The target is a thioredoxin domain-containing protein from Elysia.

Target sequence: MPGYVLAALAPWLKSLAALSTATLHRGWGENIEWHSFNDAMKKAASENKHIMVIIHVMTCPACISNKYWFSRSKAIAELSQHFVMVNAQPSEIPRVIKELAPDGHYVPRILFMTPNGRVLRGVGTGHPEYNYVYMDEHQLVRNMKNLATRGAR

Starting binder: SEDEILKRAHRIFFKYMNRPAEEAGRLVEKKLRRMLEEVKDDRRLYELVAEYMRASKEYFREREEEERQ

Every structure and binding outcome here was computed, and none was measured.

## Trial 1: Asn18

The first edit was Asn18 to Gly, in a binder loop that hydrogen-bonded to target Tyr130. With this edit, the predicted association deteriorated. No reliable pose emerged, though glycine may have left the loop too flexible.

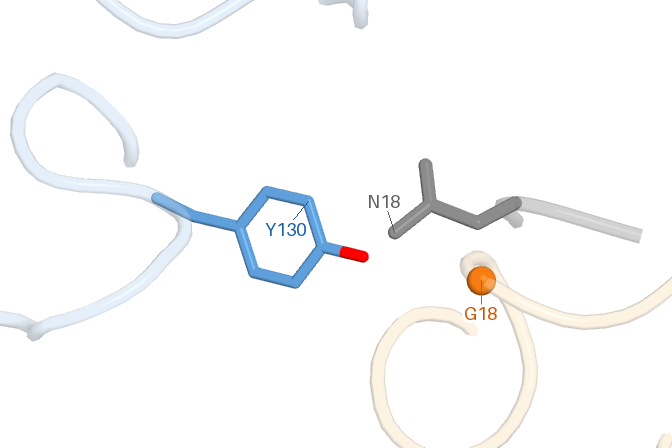
Asn18 to Gly beside target Tyr130, with the old side chain gray, the new orange and target residues blue. Throughout, dashed lines are the polar contacts of just the one model drawn; the text follows the consensus of the predictions, so the two can differ.

## Trial 2: Lys7

Next came Lys7 to Arg, where the binder's first helix made a salt bridge with target Asp136. Provided arginine was present, the modelled hold tightened, and this design became the parent, the basis for further edits. The bridge remained, perhaps with better geometry from arginine's broader charged group.

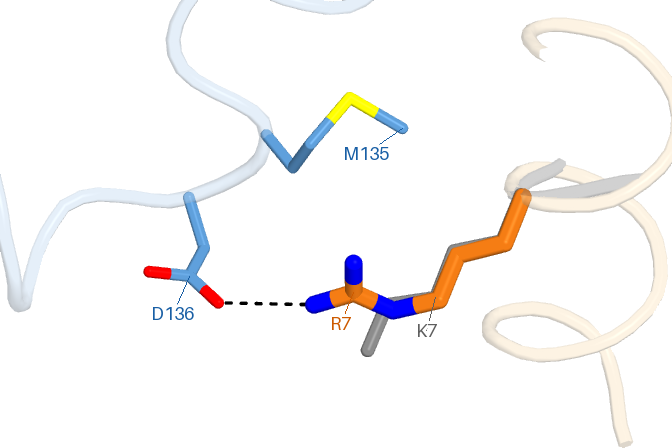
Lys7 to Arg near target Met135 and Asp136, with the old binder laid onto the new pose.

## Trial 3: Phe13, Asn18, Ala50

This trial combined Phe13 to Met, Asn18 to Tyr and Ala50 to Leu. Phe13 lay against target Cys60, Pro61 and Ala62, Asn18 grazed target Tyr130, and Ala50 had no regular partner. Given these edits, the binder was predicted to bind far worse. It could not be placed reliably, and no single edit could be blamed.

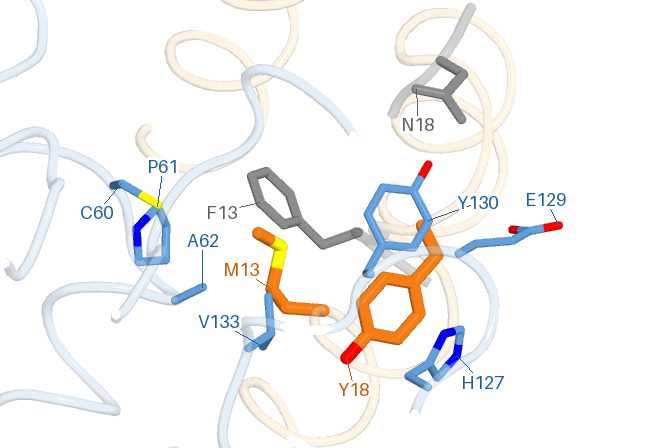
Phe13 to Met and Asn18 to Tyr near target Cys60, Pro61, Ala62 and Tyr130.

## Trial 4: His10, Phe14, Glu51

Here the edits were His10 to Phe, Phe14 to Met and Glu51 to Tyr. His10 touched target Ala62 and Met135 and hydrogen-bonded to Ser65. Phe14 met target Ala62, Tyr130 and Val133, while Glu51, in the third helix, had no lasting contact.

After these edits, the binder showed a large gain in predicted affinity and became the parent. Phe10 added target Val133, Met14 kept the old packing partners, and Tyr51 reached target Leu13, Ala17 and Ile64. The pose shifted, bringing binder Leu6 against target Trp12 and Tyr68 and breaking binder Arg7's salt bridge. Broader hydrophobic burial probably outweighed the lost polar bonds, though no edit was isolated.

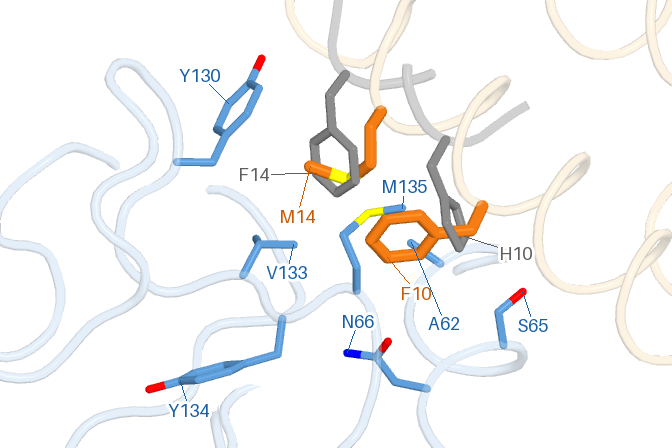
His10 to Phe and Phe14 to Met among target Ala62, Ser65, Tyr130, Val133 and Met135.

## Trial 5: Phe13

Phe13 to His changed the ring covering target Cys60, Pro61 and Ala62. With histidine swapped in, the binder ended up far weaker in prediction. His13 no longer reached Cys60, suggesting that a smaller, polar ring covered this nonpolar patch poorly.

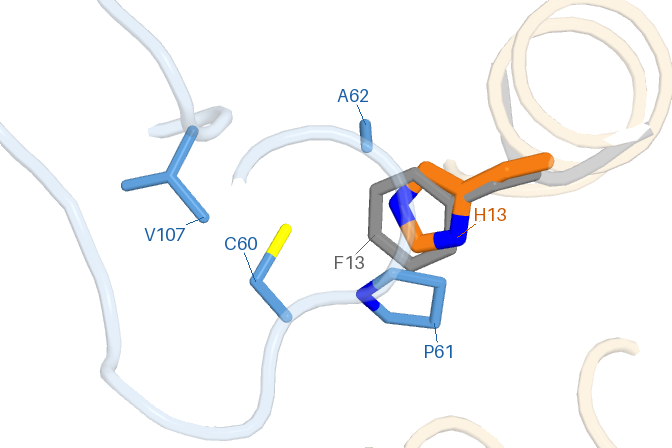
Phe13 to His beside target Cys60, Pro61 and Ala62.

## Trial 6: Ser56

Ser56 to Ala removed a hydroxyl from a third-helix residue that only brushed target Thr59 and Pro61. With alanine, the computed association deteriorated sharply. Ala56 still brushed Pro61, so local contacts explained little, although binder Ala55 and Glu58 both lost target Thr59.

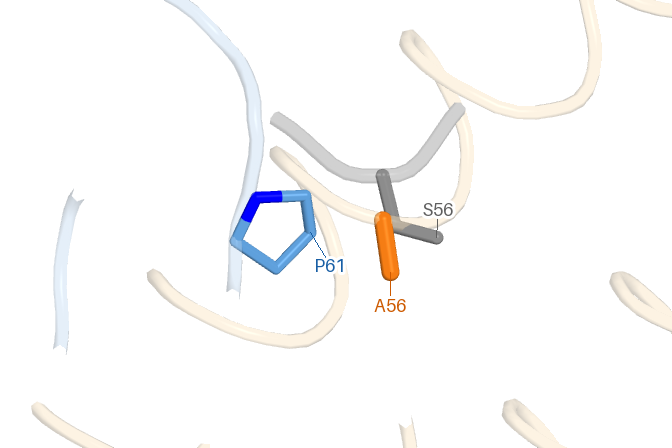
Ser56 to Ala beside target Pro61.

## Trial 7: Tyr59

A turn further along, Tyr59 to Leu replaced a ring resting on target Val57, Thr59, Cys60 and Val107. Once leucine was present, the predicted hold loosened greatly. The pose was uncertain, but leucine plausibly lacked the reach to span those loop residues.

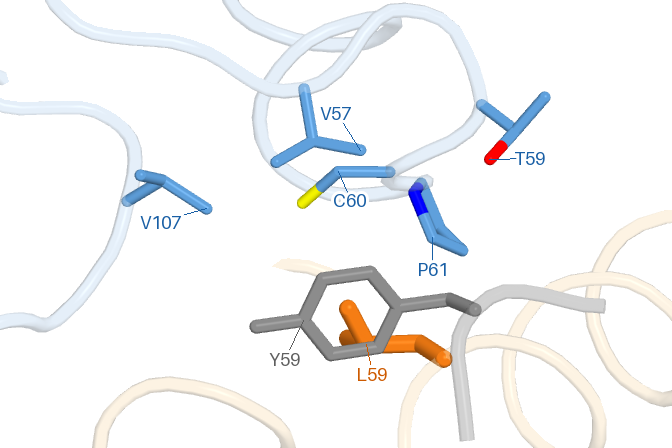
Tyr59 to Leu near target Val57, Thr59, Cys60 and Val107.

## Trial 8: Glu2, Phe10, Tyr52

This trial made Glu2 to Asp, Phe10 to Leu and Tyr52 to Phe. Glu2 skimmed target Ala10 and Tyr68, and Phe10 covered target Ala62, Ser65, Val133 and Met135. Tyr52 touched target Pro61 and Ile64 and hydrogen-bonded to Ser65.

Given all three, the binder was expected to bind much worse. In a shifted pose, Asp2 hydrogen-bonded to target Tyr68, but Leu10 lost Val133 and Phe52 kept only Pro61. Thinner packing may have outweighed the new bond.

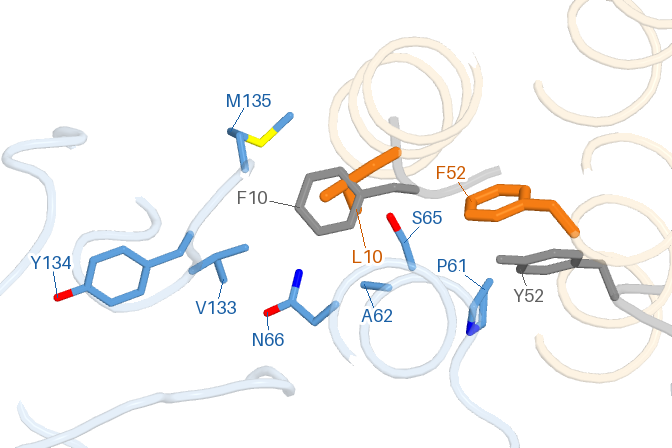
Phe10 to Leu and Tyr52 to Phe near target Pro61, Ser65, Val133 and Met135.

## Trial 9: Ala9

Ala9 to Ser added a hydroxyl where the first helix grazed target Ser65. After this edit, predicted affinity fell far below the parent's. Ser9 made no consistent contact, and binder Tyr51 slipped off target Ala17. The cause was unclear, although serine favors helices less than alanine does.

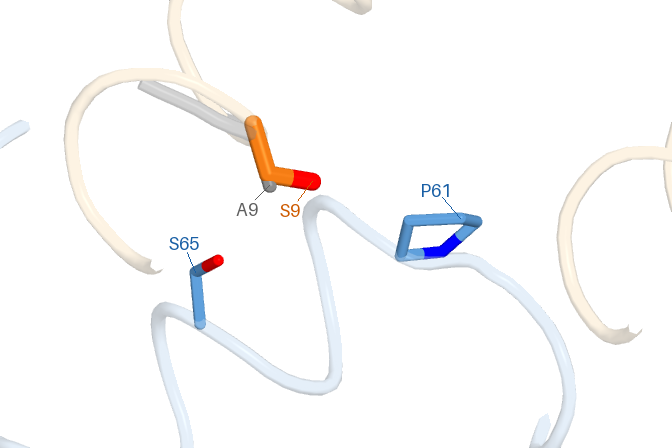
Ala9 to Ser near target Pro61 and Ser65.

## Trial 10: Asn18, Glu47

Asn18 to Val came with Glu47 to Gln. Asn18 hydrogen-bonded to target Tyr130, while Glu47 lay on target Ala8 and Leu9, bonding to the latter's backbone. With both swapped in, the modelled binder ended up much weaker. Val18 lost its hydrogen bond, and Gln47 bonded to Ala8's backbone instead. Binder Tyr52 and Tyr59 also lost target Ile64 and Val107, respectively, so disturbed third-helix packing may have contributed.

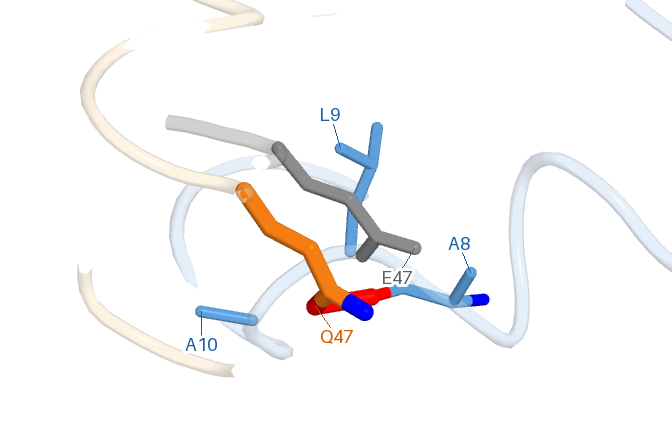
Glu47 to Gln beside target Ala8, Leu9 and Ala10.

## Trial 11: Phe13, Met17, Tyr52

Next were Phe13 to Trp, Met17 to Ala and Tyr52 to Phe. Both old rings touched target Pro61 and its neighbors, and Met17 lay against target Tyr106 and Tyr130. With these edits, the predicted association deteriorated badly. Trp13 kept the same partners, but Ala17 lost target Tyr106, and Phe52 lost target Ile64 and Ser65. Either loss could have mattered, as could tryptophan's bulk.

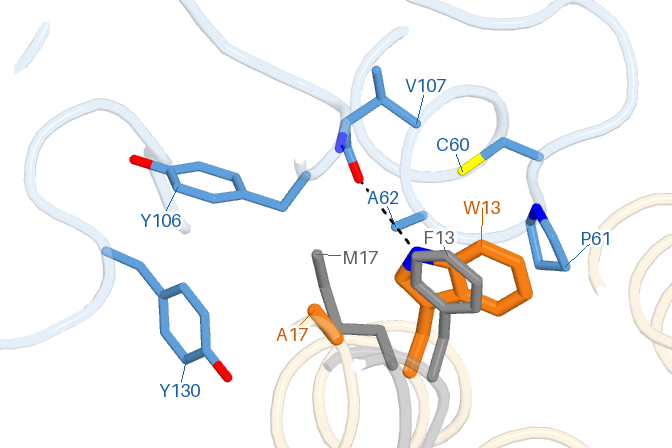
Phe13 to Trp and Met17 to Ala near target Pro61, Tyr106 and Tyr130.

## Trial 12: Glu47, Tyr59

Glu47 to Phe and Tyr59 to Phe changed the residues meeting target Ala8 and Leu9 and the target's Val57 patch, respectively. Provided both were present, the computed hold loosened greatly. Phe47 kept only Ala8, and Phe59 touched target Cys60 and Pro61 but lost Val57, Thr59 and Val107. The missing polar groups may have helped seat the helix.

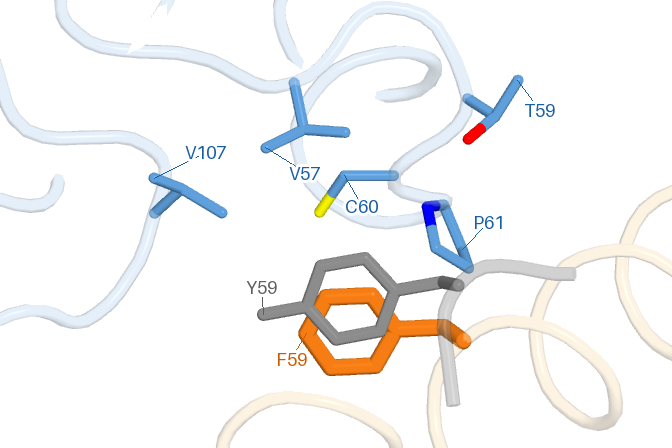
Tyr59 to Phe among target Val57, Thr59, Cys60, Pro61 and Val107.

## Trial 13: Met17

Met17 to Gln put an amide where the binder touched target Tyr106 and Tyr130. Given glutamine, the binder was predicted to bind worse. Gln17 kept Tyr106 and hydrogen-bonded to the backbone of target Val107, yet binder Leu6 lost target Trp12 and Tyr68. New hydrogen bonds apparently did not repay the lost nonpolar packing.

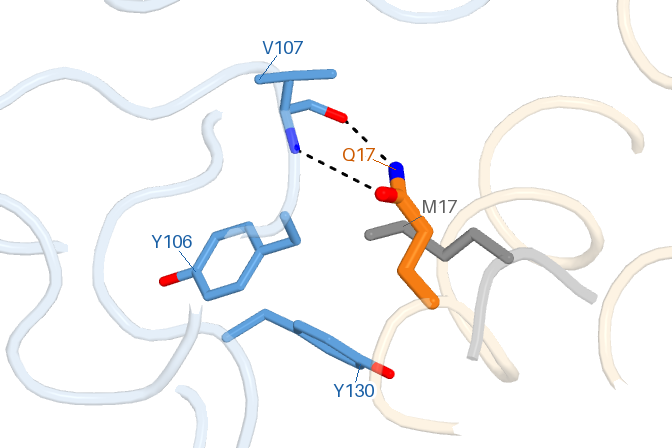
Met17 to Gln beside target Tyr106, Val107 and Tyr130.

## Trial 14: Phe13, Met17, Lys31

This trial joined Phe13 to His, Met17 to Pro and Lys31 to Glu. Phe13 covered the target's Pro61 patch, Met17 met target Tyr106 and Tyr130, and Lys31, in the second helix, had no stable partner. After these edits, the binder showed a large loss in predicted affinity. No dependable pose was found. Histidine had already fared badly alone, and proline may also have distorted the helix end.

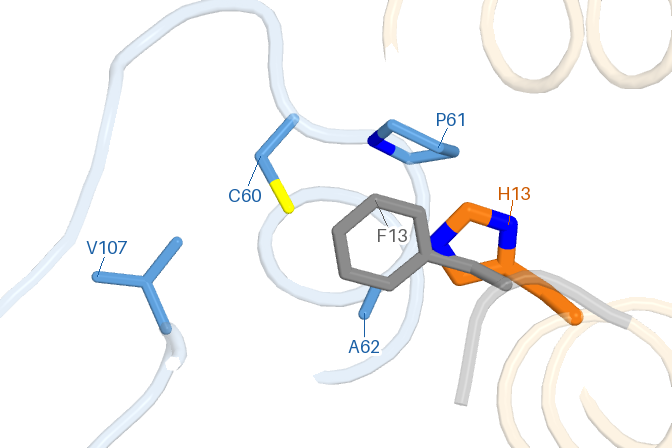
Phe13 to His near target Cys60, Pro61, Ala62 and Val107.

## Trial 15: Glu47, Tyr52

Then came Glu47 to Arg and Tyr52 to Leu. Besides packing, Glu47 hydrogen-bonded to the backbone of target Leu9, and Tyr52 to target Ser65. With the pair swapped in, the binder ended up stronger in prediction and became the parent.

Both bonds disappeared, but Arg47 still touched target Ala8 and Leu9, and Leu52 held target Pro61 and Ile64. Binder Arg7 also gained a hydrogen bond to the backbone of target Met135. Leucine may have fitted its nonpolar patch more neatly, though neither edit was tried alone.

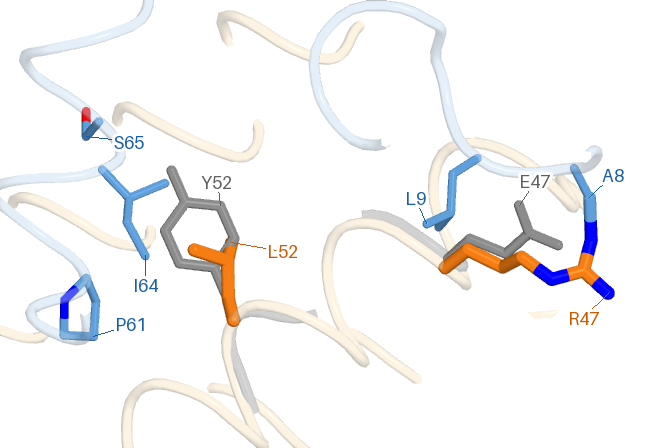
Glu47 to Arg and Tyr52 to Leu near target Ala8, Leu9, Pro61 and Ile64.

## Trial 16: Phe10, Leu52

Phe10 to Leu and Leu52 to Ile altered the ring reaching target Val133 and the side chain on target Pro61 and Ile64. With these edits, the modelled association deteriorated. Leu10 lost target Ser65 and Val133, and Ile52 merely grazed Pro61. Both remained hydrophobic, so size and branching probably mattered.

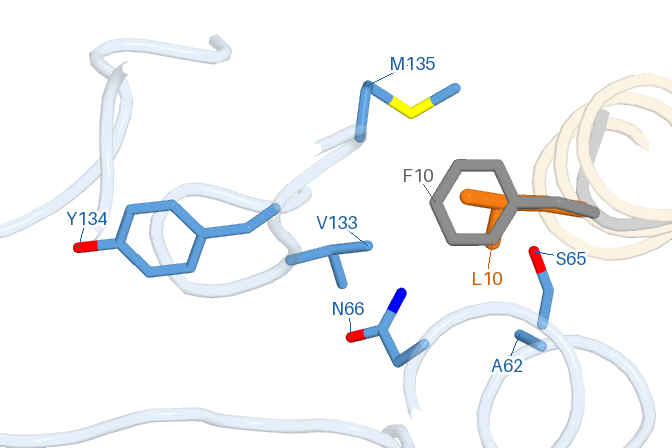
Phe10 to Leu among target Ala62, Ser65, Val133 and Met135.

## Trial 17: Arg7

Arg7 to Gln replaced the side chain bonded to the backbone of target Met135. With glutamine present, the predicted hold stayed about the same, and the parent was kept. Gln7 only skimmed target Ser65, suggesting that arginine's bond added little in this pose.

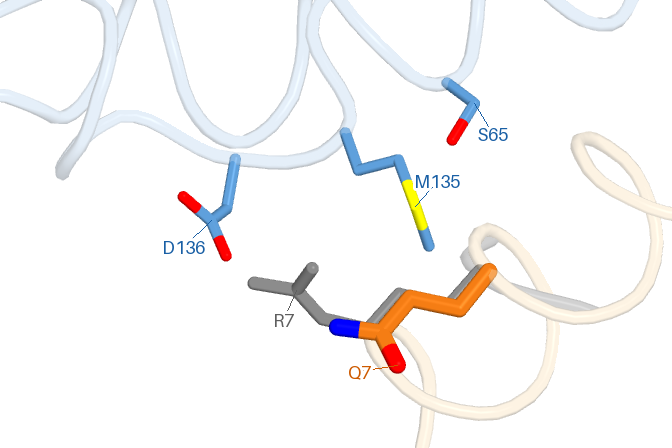
Arg7 to Gln near target Ser65, Met135 and Asp136.

## Trial 18: Asp3, Asn18, Arg47

The edits were Asp3 to Glu, Asn18 to Ser and Arg47 to Glu. Asp3 touched target Tyr68, Asn18 bonded to target Tyr130, and Arg47 lay on target Ala8 and Leu9. Given these edits, the binder was expected to bind much as before, and the parent stayed.

Glu3 and Glu47 kept those contacts, while Ser18 lost the hydrogen bond. Unless effects cancelled, that bond was dispensable, and Leu52 was the likelier source of the gain in trial 15.

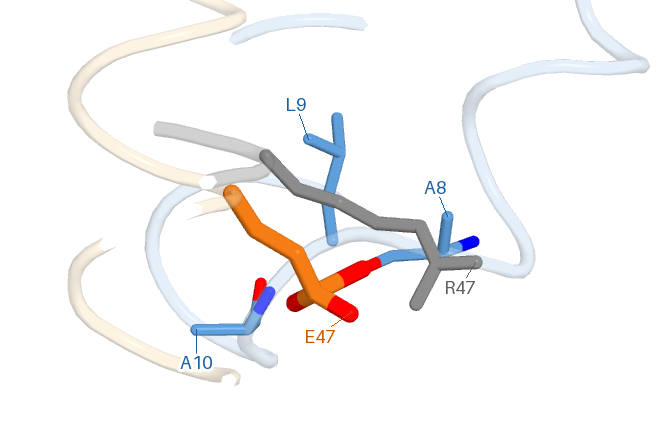
Arg47 to Glu beside target Ala8, Leu9 and Ala10.

## What the predictions favored

The best design carried Lys7 to Arg, His10 to Phe, Phe14 to Met, Glu47 to Arg, Glu51 to Tyr and Tyr52 to Leu. It had a confidently modelled interface and was predicted to bind far better than the start.

Its sequence: SEDEILRRAFRIFMKYMNRPAEEAGRLVEKKLRRMLEEVKDDRRLYRLVAYLMRASKEYFREREEEERQ

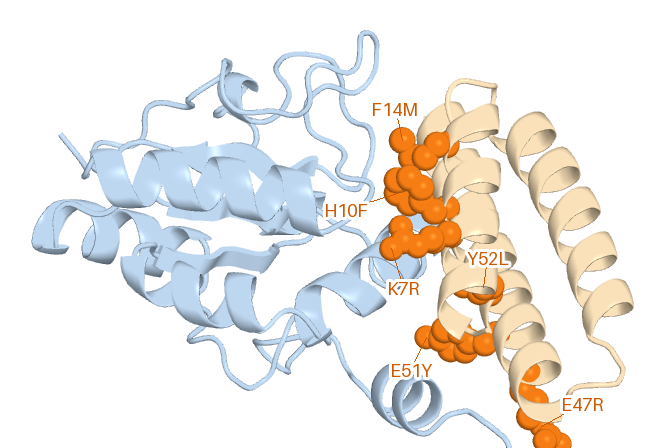
The final complex, with the target pale blue, the binder pale orange and side chains that differ from the start as orange spheres.

The predictions favored broad, mostly hydrophobic contact from two binder helices. On the first, that meant phenylalanine at 10 reaching target Val133 and Met135, phenylalanine at 13 over target Cys60 through Ala62, and methionine at 17 against target Tyr106 and Tyr130, supported by binder Leu6 and Met14. On the third, it meant tyrosine at 51 on target Leu13, Ala17 and Ile64, leucine at 52 on target Pro61 and Ile64, and tyrosine at 59 spanning target Val57 and Val107. The choices at 10, 14, 51 and 52 rested on combined edits.

Binder positions 3, 7, 18 and 47 tolerated some polar replacements in the final pose. The predictions disfavored polar substitutes at 13 and 17, leucine in place of the rings at 10 and 59, and glycine at 18. They also favored keeping binder Ala9 and Ser56, where small edits were costly despite little direct contact with the target.